Mutating an antibody Fv against an ANR family transcriptional regulator

The surface covered by this antibody consisted of a short loop and the helices on either side of it, with aliphatic side chains lying among lysines and glutamates. It belonged to an ANR family transcriptional regulator from Enterobacterales. All structures and effects on binding described here were computed by a prediction model, not measured.

Target sequence: MLPKNSSKQFRFFAHIASNAEKKKKYDLAAQFWNKALAYTVKKENIEWIIRRREFCSKQNKLLK

Starting design: VH: QVQLVQSGAEVKKPGASVKVSCKAFGYTFTSYNLHWVRQAPGQGLEWVGWIILSTGFTRYAQKFQGRVTMTRDTSISTAYMELSRLRSDDTAVYYCARVLYPLTVDAFAYWGQGTMVTVSS VL: DIQMTQSPSSVSASVGDRVTIACQASQSISTDLNWYQQRPGKAPQLLIYKASTLYSGVPSRFSGSGSGTDFTLTINSLQPEDFATYYCQQDYELPYTFGGGTKLEIK

Predicted complex (target, then binder):
């Protein structure tokens, strides 16, 4: 289902994800990128989030 | 030379499923996203959904949500669209289409030849 | 969803004519508007992307303009091979949507 009334929620969750990423909390960042993904229909946002999730996953593997 | 080659025409009864394939040639398969578009006889074009081939991420038009599944096999550069619980108004030519650029413009620069799916009792 | 309204639904014209096809979006889509040509029995072919940029290999008699909600495709000096159906499509947001098409017929 495509998001409704989603711009505020997208910005809210994307902000949380971005901050978590800056603090190198990559599991938390990925969780909130996933939440943000439900609230956007813009290809640029979707592709960006997918790339940030992959980045977070790779960083977690490197920390292990 | 970029080319998308689709599987052959299908005739199905209401309630059945169909799986259409789209094999890519002439470029790095996972570098570009792939879309599926359909066209009922004598009608316009309708977007079905897309897949990010590198990750398998998909999004579908609402009317197909729950009935369509898009997948890919990167080892053979082939994408698939499966549509279930077919009904007569699913009769259409189904196209796969590759975007022009990897990231910025989703104009459909390359199209498969189309796969006619006919649903009749 | 963004509705794309094309007009006219059909047009009759002669070789050499100038033809203009309109496409209107139900909300602003910036310049995220693409045009396709479809000959009977064939897949669509990209003509113009980003409202006004000609795709590689497309003749210069085709041009596109507009931004926001109102867009046009213009064919200067119509040629016999231009008799086809034309579709606009927005790639501003999902789901991507197409205009209803404009059938260009020989007079």
């Amino acid at each position: 289902m495509l998001p409704k009334n989603s711009s505020k929620q997208f910005r809210f969750f994307a902000h949380i994800a971005s901050n978590a990423e800056k603090k190198k909390k990559y599991d938390l960042a990925a969780q909130f990128w996933n939440k943000a993904l439900a609230y956007t229909v813009k290809k640029e946002n979707i592709e960006w989030i997918i790339r940030r999730r992959e980045f977070c996953s790779k960083q977690n593997k490197l920390l292990k | 030379q970029v080319q998308l080659v689709q599987s052959g025409a299908e005739v199905k009864k209401p309630g059945a499923s169909v799986k259409v394939s789209c094999k890519a040639f002439g470029y790095t398969f996972t570098s570009y996203n792939l879309h599926w578009v359909r066209q009922a006889p004598g009608q316009g074009l309708e977007w079905v959904g897309w897949i990010i081939l590198s990750t398998g991420f998909t999004r579908y038009a609402q009317k197909f949500q729950g009935r369509v599944t898009m997948t890919r096999d990167t080892s053979i550069s082939t994408a698939y669209m499966e549509l279930s619980r077919l009904r007569s108004d699913d009769t259409a030519v189904y196209y796969c289409a590759r975007v022009l650029y990897p990231l910025t413009v989703d104009a459909f620069a390359y199209w498969g030849q189309g796969t006619m799916v006919t649903v009749s009792s | 969803d963004i509705q794309m309204t094309q007009s006219p639904s059909s047009v009759s014209a002669s070789v050499g004519d100038r033809v203009t096809i309109a496409c209107q979006a139900s909300q602003s889509i910036s310049t995220d508007l693409n045009w396709y040509q479809q000959r009977p029995g064939k897949a669509p072919q990209l003509l113009i992307y980003k409202a006004s940029t000609l795709y590689s290999g497309v003749p210069s008699r085709f041009s596109g303009s507009g931004s926001g909600t109102d867009f046009t495709l213009t064919i200067n000096s119509l040629q016999p091979e231009d008799f086809a159906t034309y579709y606009c499509q927005q790639d501003y947001e999902l789901p991507y949507t197409f205009g209803g098409g404009t059938k260009l017929e020989i007079k």

Numbering is sequential along each chain, and antibody residues are marked heavy-chain or light-chain. At the start, heavy-chain Trp50, Thr55 and Phe57 lay over the target's hydrophobic patch of Leu37, Ile46 and Ile50. Heavy-chain Asn33 hydrogen-bonded to target Glu47, and heavy-chain Arg59 to the backbone of target Leu37 and Thr40. Light-chain residues 91 to 94, in CDR-L3, ran along target Val41, Lys42 and Lys43. Each mutant was made from, and compared with, the best design so far, called the baseline.

The first mutant, light-chain Y92D, replaced a tyrosine that rested against target Lys42 and hydrogen-bonded to it through its own backbone. Predicted binding was essentially unchanged, and the baseline stayed. The aspartate formed a salt bridge with Lys42, which light-chain Glu93 now also touched. An exposed ion pair competes with water, so it may only have repaid the contacts given up.

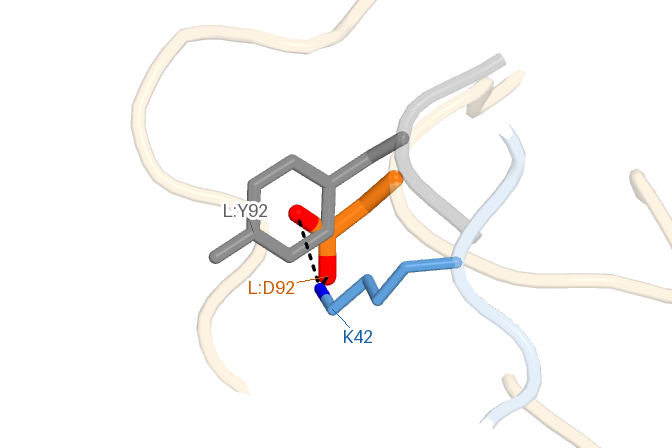
Light-chain Y92D beside target Lys42, with the old side chain in gray, the new one in orange and target residues in blue. Here and below, any dashes link polar atoms that lie close in one sampled model; the text counts only contacts that most of the models share.

Light-chain E93Y put an aromatic ring in place of a glutamate that leaned on target Val41. The mutant ranked lower. It could not be placed on the target with confidence, so its contacts offered no explanation.

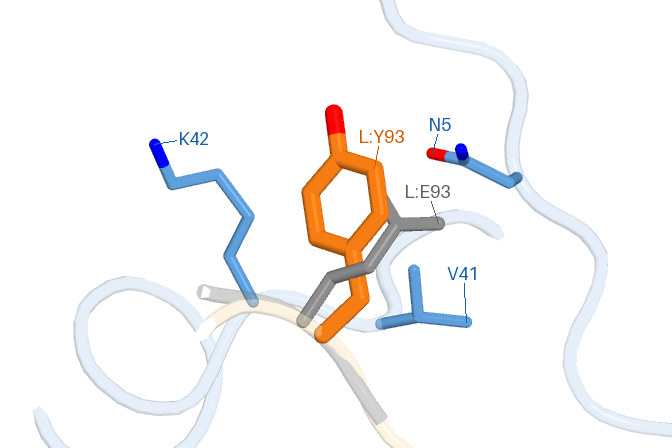
Light-chain E93Y with target Asn5, Val41 and Lys42.

Light-chain Leu94 met target Val41 with both its side chain and a hydrogen bond between their backbones. Mutating it to tyrosine, L94Y, brought a large predicted loss. No reliable binding arrangement emerged. A long, rigid ring may not have fitted where the backbones approached so closely.

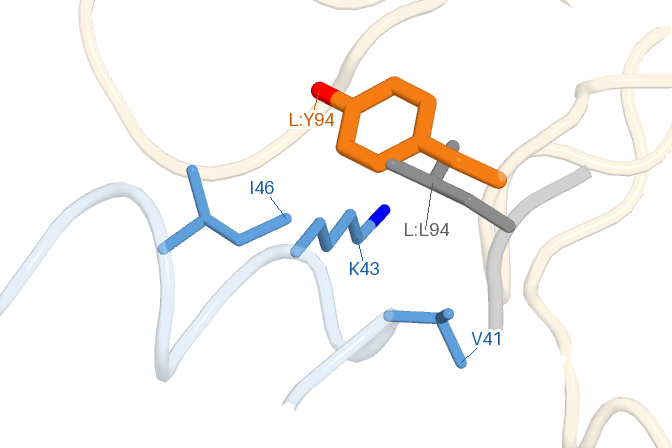
Light-chain L94Y with target Val41, Lys43 and Ile46.

Light-chain L94W exchanged the same leucine against target Val41 for tryptophan. Predicted binding was greatly reduced, and the geometry of the complex was uncertain. Tryptophan offers plenty of nonpolar surface, so size or shape was the likelier problem.

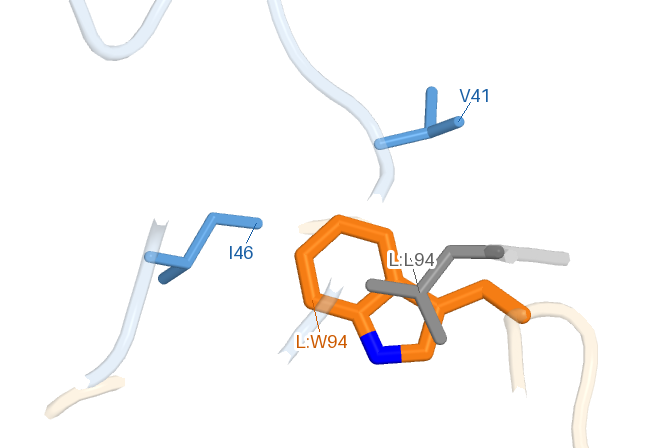
Light-chain L94W with target Val41 and Ile46.

In CDR-H3, heavy-chain D106Q turned an aspartate lying against target Lys43 into a longer, neutral amide. The mutant ranked about level with the baseline and was not kept. Glutamine still touched Lys43, but the antibody shifted. Heavy-chain Leu103 reached target Ile50, while light-chain Asp32 formed a salt bridge with Lys43 and light-chain Asp91 settled against it. Heavy-chain Asn33 lost its bond to target Glu47, and heavy-chain Phe57 left target Ile46 and Ile50. These changes plausibly cancelled out.

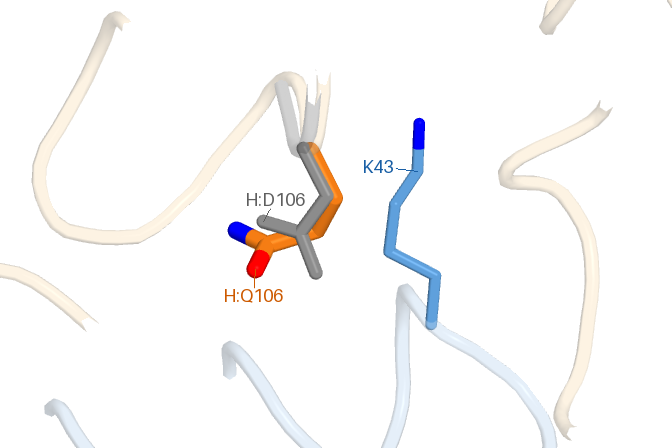
Heavy-chain D106Q beside target Lys43, with the old binder overlaid on the new pose.

Heavy-chain T55K lengthened and charged a CDR-H2 residue that touched target Ile50. There was no clear predicted gain or loss, so threonine stayed. Lysine preserved the Ile50 contact and added a salt bridge with target Glu54. The cost of ordering and partly desolvating a flexible side chain may have absorbed the benefit.

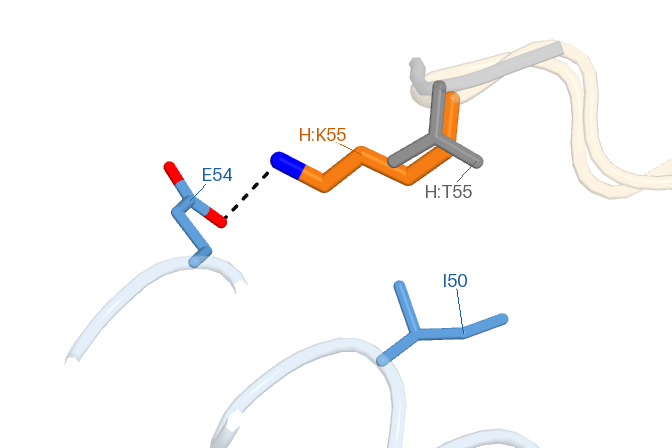
Heavy-chain T55K with target Ile50 and Glu54.

Heavy-chain F57Y added a hydroxyl to the CDR-H2 ring that covered target Leu37, Ile46 and Ile50. Predicted binding was improved, and this mutant became the baseline. Tyrosine touched the same residues and showed no new hydrogen bond to the target, so the contacts did not explain the gain. One possibility is that a polar tip suited the boundary between the patch and water.

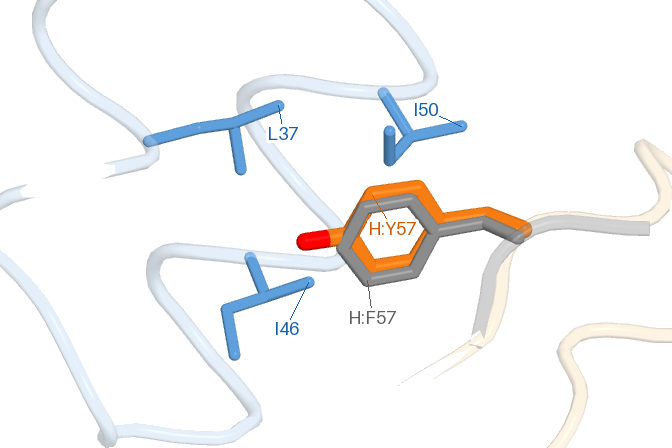
Heavy-chain F57Y with target Leu37, Ile46 and Ile50.

With heavy-chain F57Y carried forward, light-chain D91W replaced an aspartate whose backbone hydrogen-bonded to target Lys43. The result was a predicted loss. Tryptophan lay against Lys43, but the hydrogen bond was gone. Nonpolar contact was apparently a poor exchange for that bond and a negative charge near the lysine.

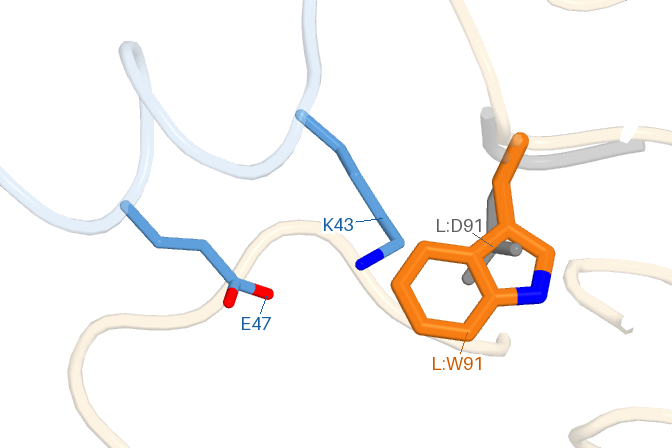
Light-chain D91W with target Lys43 and Glu47, with the old binder overlaid on the new pose.

Heavy-chain W50E substituted glutamate for the CDR-H2 tryptophan, which in this baseline pressed against target Lys43 and Ile46. The mutant ranked far lower and had no dependable placement. Although an acid could in principle pair with the lysine, the broad ring was probably needed to cover Ile46, where a buried charge would be costly.

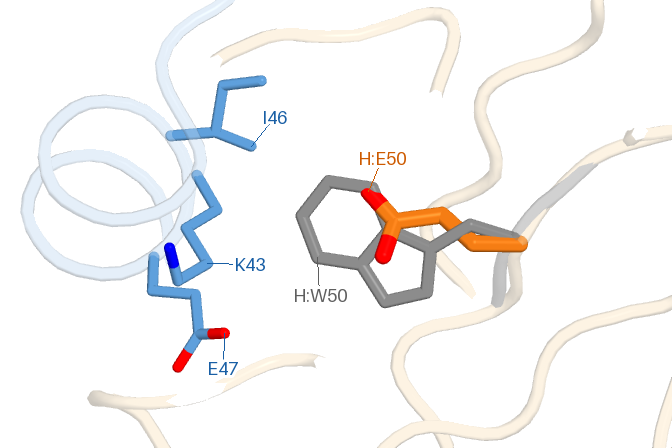
Heavy-chain W50E overlaid on the earlier design's pose, with target Lys43, Ile46 and Glu47.

Nearby, heavy-chain Ile52 only grazed target Ile46, Glu47 and Ile50. Changing it to glutamine, I52Q, sharply reduced predicted binding and left the docking uncertain. Such light contacts hardly accounted for so large an effect. The isoleucine may have supported the neighbouring aromatic rings or helped keep water off the hydrophobic patch.

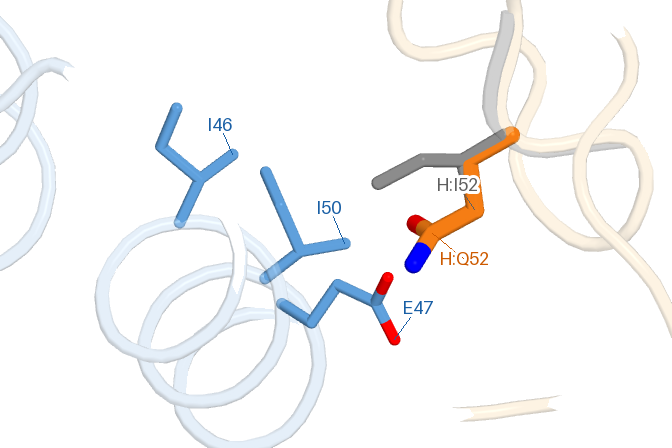
Heavy-chain I52Q overlaid on the earlier design's pose, with target Ile46, Glu47 and Ile50.

Light-chain D91R reversed the charge of the aspartate whose backbone bonded to target Lys43. This mutant ranked lower, and the arginine made no consistent contact with the target. Repulsion from the lysine was a likely contributor. Since neutral tryptophan had also lost ground, the position seemed to prefer a small, acidic residue.

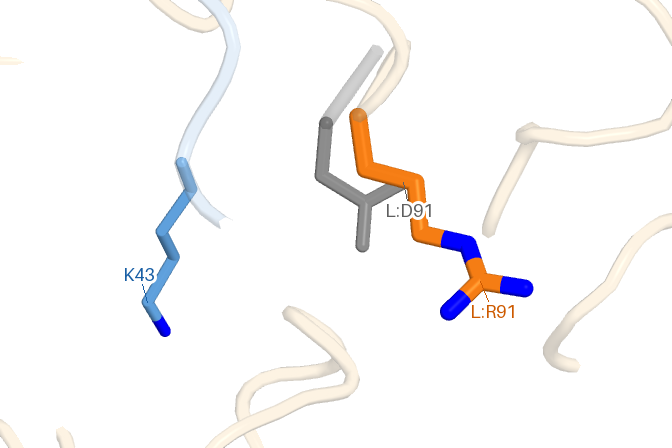
Light-chain D91R beside target Lys43.

Light-chain L94Q swapped the leucine on target Val41 for a polar residue of similar size. Predicted binding was reduced. The backbone hydrogen bond survived, but the side chain touched target Ile46 in place of Val41, and the antibody moved. Heavy-chain Leu103 gained target Ile50, and light-chain Asp32 and Asp91 gained contacts with target Lys43, while heavy-chain Asn33, Trp50 and Thr55 lost target Glu47, Lys43 and Ile50, respectively. Together with the aromatic mutants, this suggested that Val41 was best matched by a medium-sized aliphatic partner.

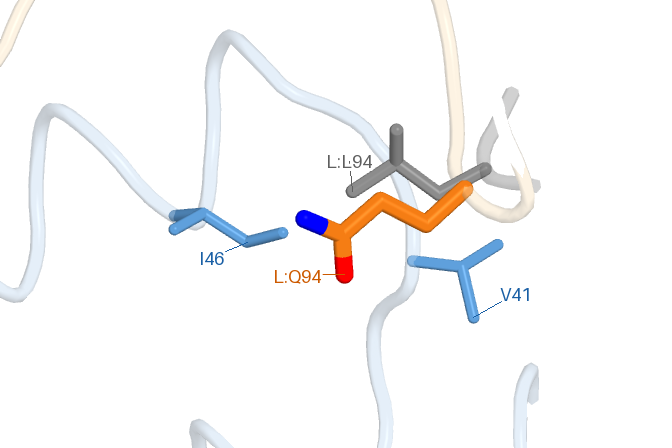
Light-chain L94Q with target Val41 and Ile46.

Heavy-chain D106N neutralized the aspartate against target Lys43 without lengthening it. A predicted loss followed. Asparagine merely brushed target Lys43 and Glu47. In the shifted complex, light-chain Asp32 and Asp91 formed salt bridges with Lys43 and heavy-chain Leu103 met target Arg51, but heavy-chain Asn33, Trp50 and Thr55 lost the same contacts as in the previous mutant. Neutral glutamine had been tolerated on the earlier baseline, so keeping contact with Lys43 may have mattered more here than charge.

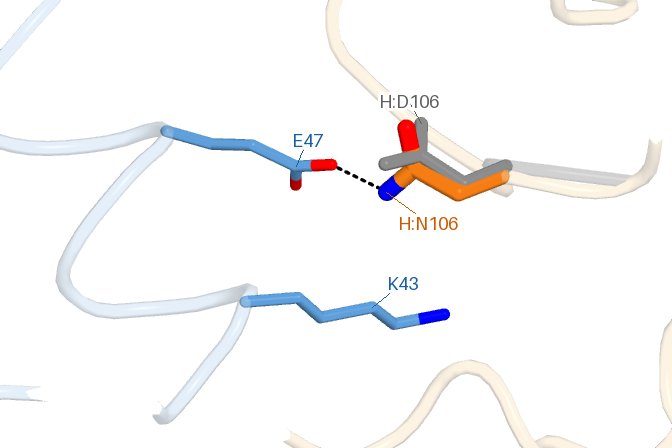
Heavy-chain D106N with target Lys43 and Glu47, with the old binder overlaid on the new pose.

Heavy-chain I52A trimmed the isoleucine at the edge of target Ile46, Glu47 and Ile50 to a methyl group. The mutant ranked lower, and its position on the target was unresolved. With both a small nonpolar residue and a polar one disfavored, hydrophobic bulk appeared to be the useful property.

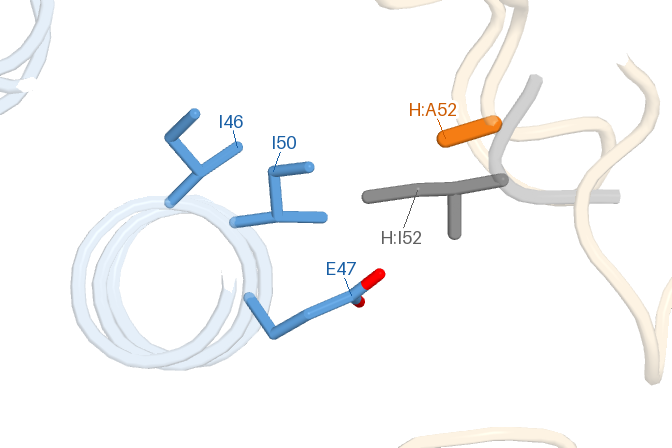
Heavy-chain I52A with target Ile46, Glu47 and Ile50.

In CDR-H1, heavy-chain N33S shortened the residue that hydrogen-bonded to target Glu47. The predicted loss was large, and no trustworthy complex was obtained. Serine may have been too short to reach the glutamate. However, heavy-chain D106Q had shed that bond with no net penalty, so the asparagine might also have helped shape the surrounding loops.

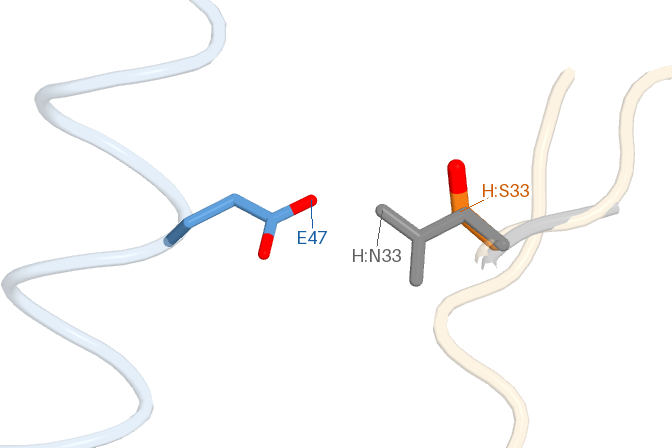
Heavy-chain N33S beside target Glu47.

Light-chain Y92W enlarged the ring of a residue that, in this baseline, held target Lys42 through a backbone hydrogen bond. Predicted binding was reduced, and the new contacts could not be assigned reliably. Aspartate had been tolerated earlier, which pointed to excess bulk more than to a specific need for tyrosine.

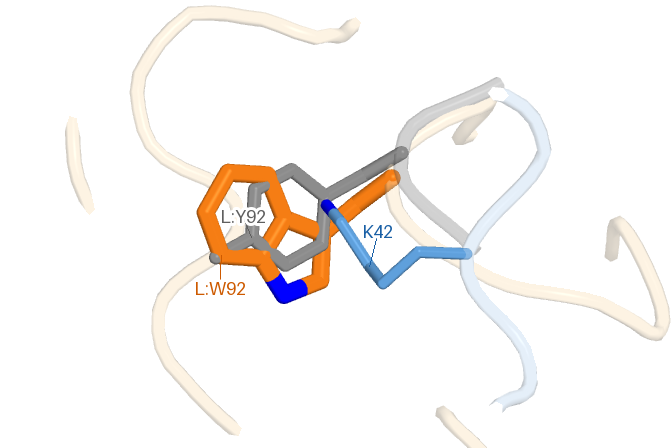
Light-chain Y92W beside target Lys42.

Heavy-chain V105I added one carbon to a CDR-H3 valine that scarcely reached target Lys43. The mutant ranked far higher and became the baseline. Isoleucine nestled against target Lys43, Ile46 and Glu47, and its backbone hydrogen-bonded to Glu47. The antibody resettled, bringing heavy-chain Trp50 onto target Ile50 and heavy-chain Leu103 onto target Ile50 and Arg51. Heavy-chain Asn33, Trp50 and Thr55 gave up target Glu47, Lys43 and Ile50, respectively. Similar rearrangements had accompanied lower-ranking mutants, so the gain probably came from isoleucine filling space that valine had left open, more than from the movement alone.

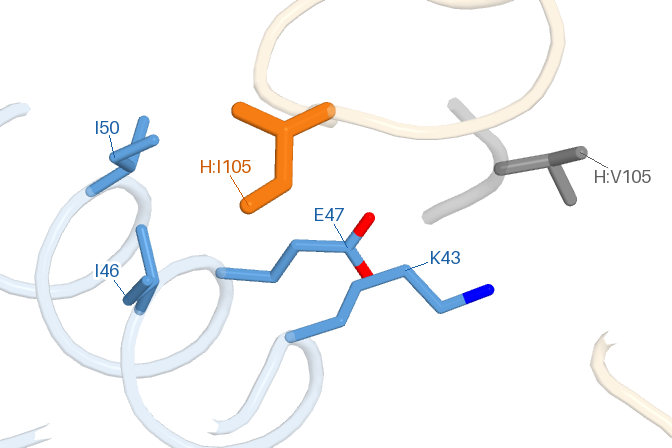
Heavy-chain V105I with target Lys43, Ile46, Glu47 and Ile50, with the old binder overlaid on the new pose.

Light-chain L94Y was then made on this baseline, where the leucine touched target Ile46 as well as Val41 and kept its backbone bond to Val41. Predicted binding was greatly reduced, with no convincing placement of the antibody. The shifted interface apparently had no more room for the ring than the original one.

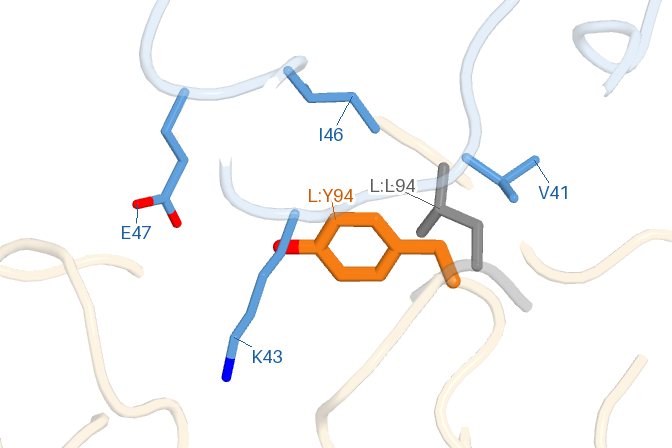
Light-chain L94Y with target Val41, Lys43, Ile46 and Glu47.

The best design overall was heavy-chain F57Y+V105I, with the light chain unchanged. It ranked far higher than the start, and its interface was predicted with moderate confidence.

Final design: VH: QVQLVQSGAEVKKPGASVKVSCKAFGYTFTSYNLHWVRQAPGQGLEWVGWIILSTGYTRYAQKFQGRVTMTRDTSISTAYMELSRLRSDDTAVYYCARVLYPLTIDAFAYWGQGTMVTVSS VL: DIQMTQSPSSVSASVGDRVTIACQASQSISTDLNWYQQRPGKAPQLLIYKASTLYSGVPSRFSGSGSGTDFTLTINSLQPEDFATYYCQQDYELPYTFGGGTKLEIK

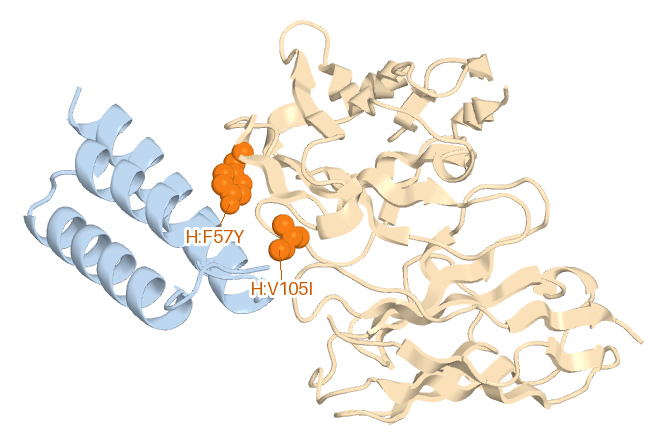
The whole final complex, with the target in pale blue, the binder in pale orange and the side chains of heavy-chain F57Y+V105I as orange spheres.

Taken together, the predictions favored close hydrophobic cover of the target helix bearing Ile46 and Ile50. In the final model this came from heavy-chain Trp50, Ile52, Leu103 and Ile105, with heavy-chain Tyr57 on target Leu37. Isoleucine was strongly preferred to valine at heavy-chain position 105, and tyrosine was preferred to phenylalanine at 57. Heavy-chain Asn33 was much preferred to serine, although its bond to target Glu47 was absent from the final model.

Along the target loop, the predictions favored backbone hydrogen bonds, including those from heavy-chain Arg59, and a leucine at light-chain position 94 against target Val41. Target Lys43 was accompanied by small acids, ending in salt bridges with light-chain Asp32 and Asp91. Like charges remained close, heavy-chain Asp106 to target Glu47 and light-chain Lys50 to target Lys43, but relieving them on the final design was untested.

The predictions argued against larger aromatic residues at light-chain positions 91 to 94, a positive charge at light-chain 91, asparagine at heavy-chain 106, and smaller or more polar replacements for heavy-chain Trp50, heavy-chain Ile52 or light-chain Leu94. New salt bridges to target Lys42 or Glu54 made little difference. The predicted gains came from small extensions of side chains already facing the target.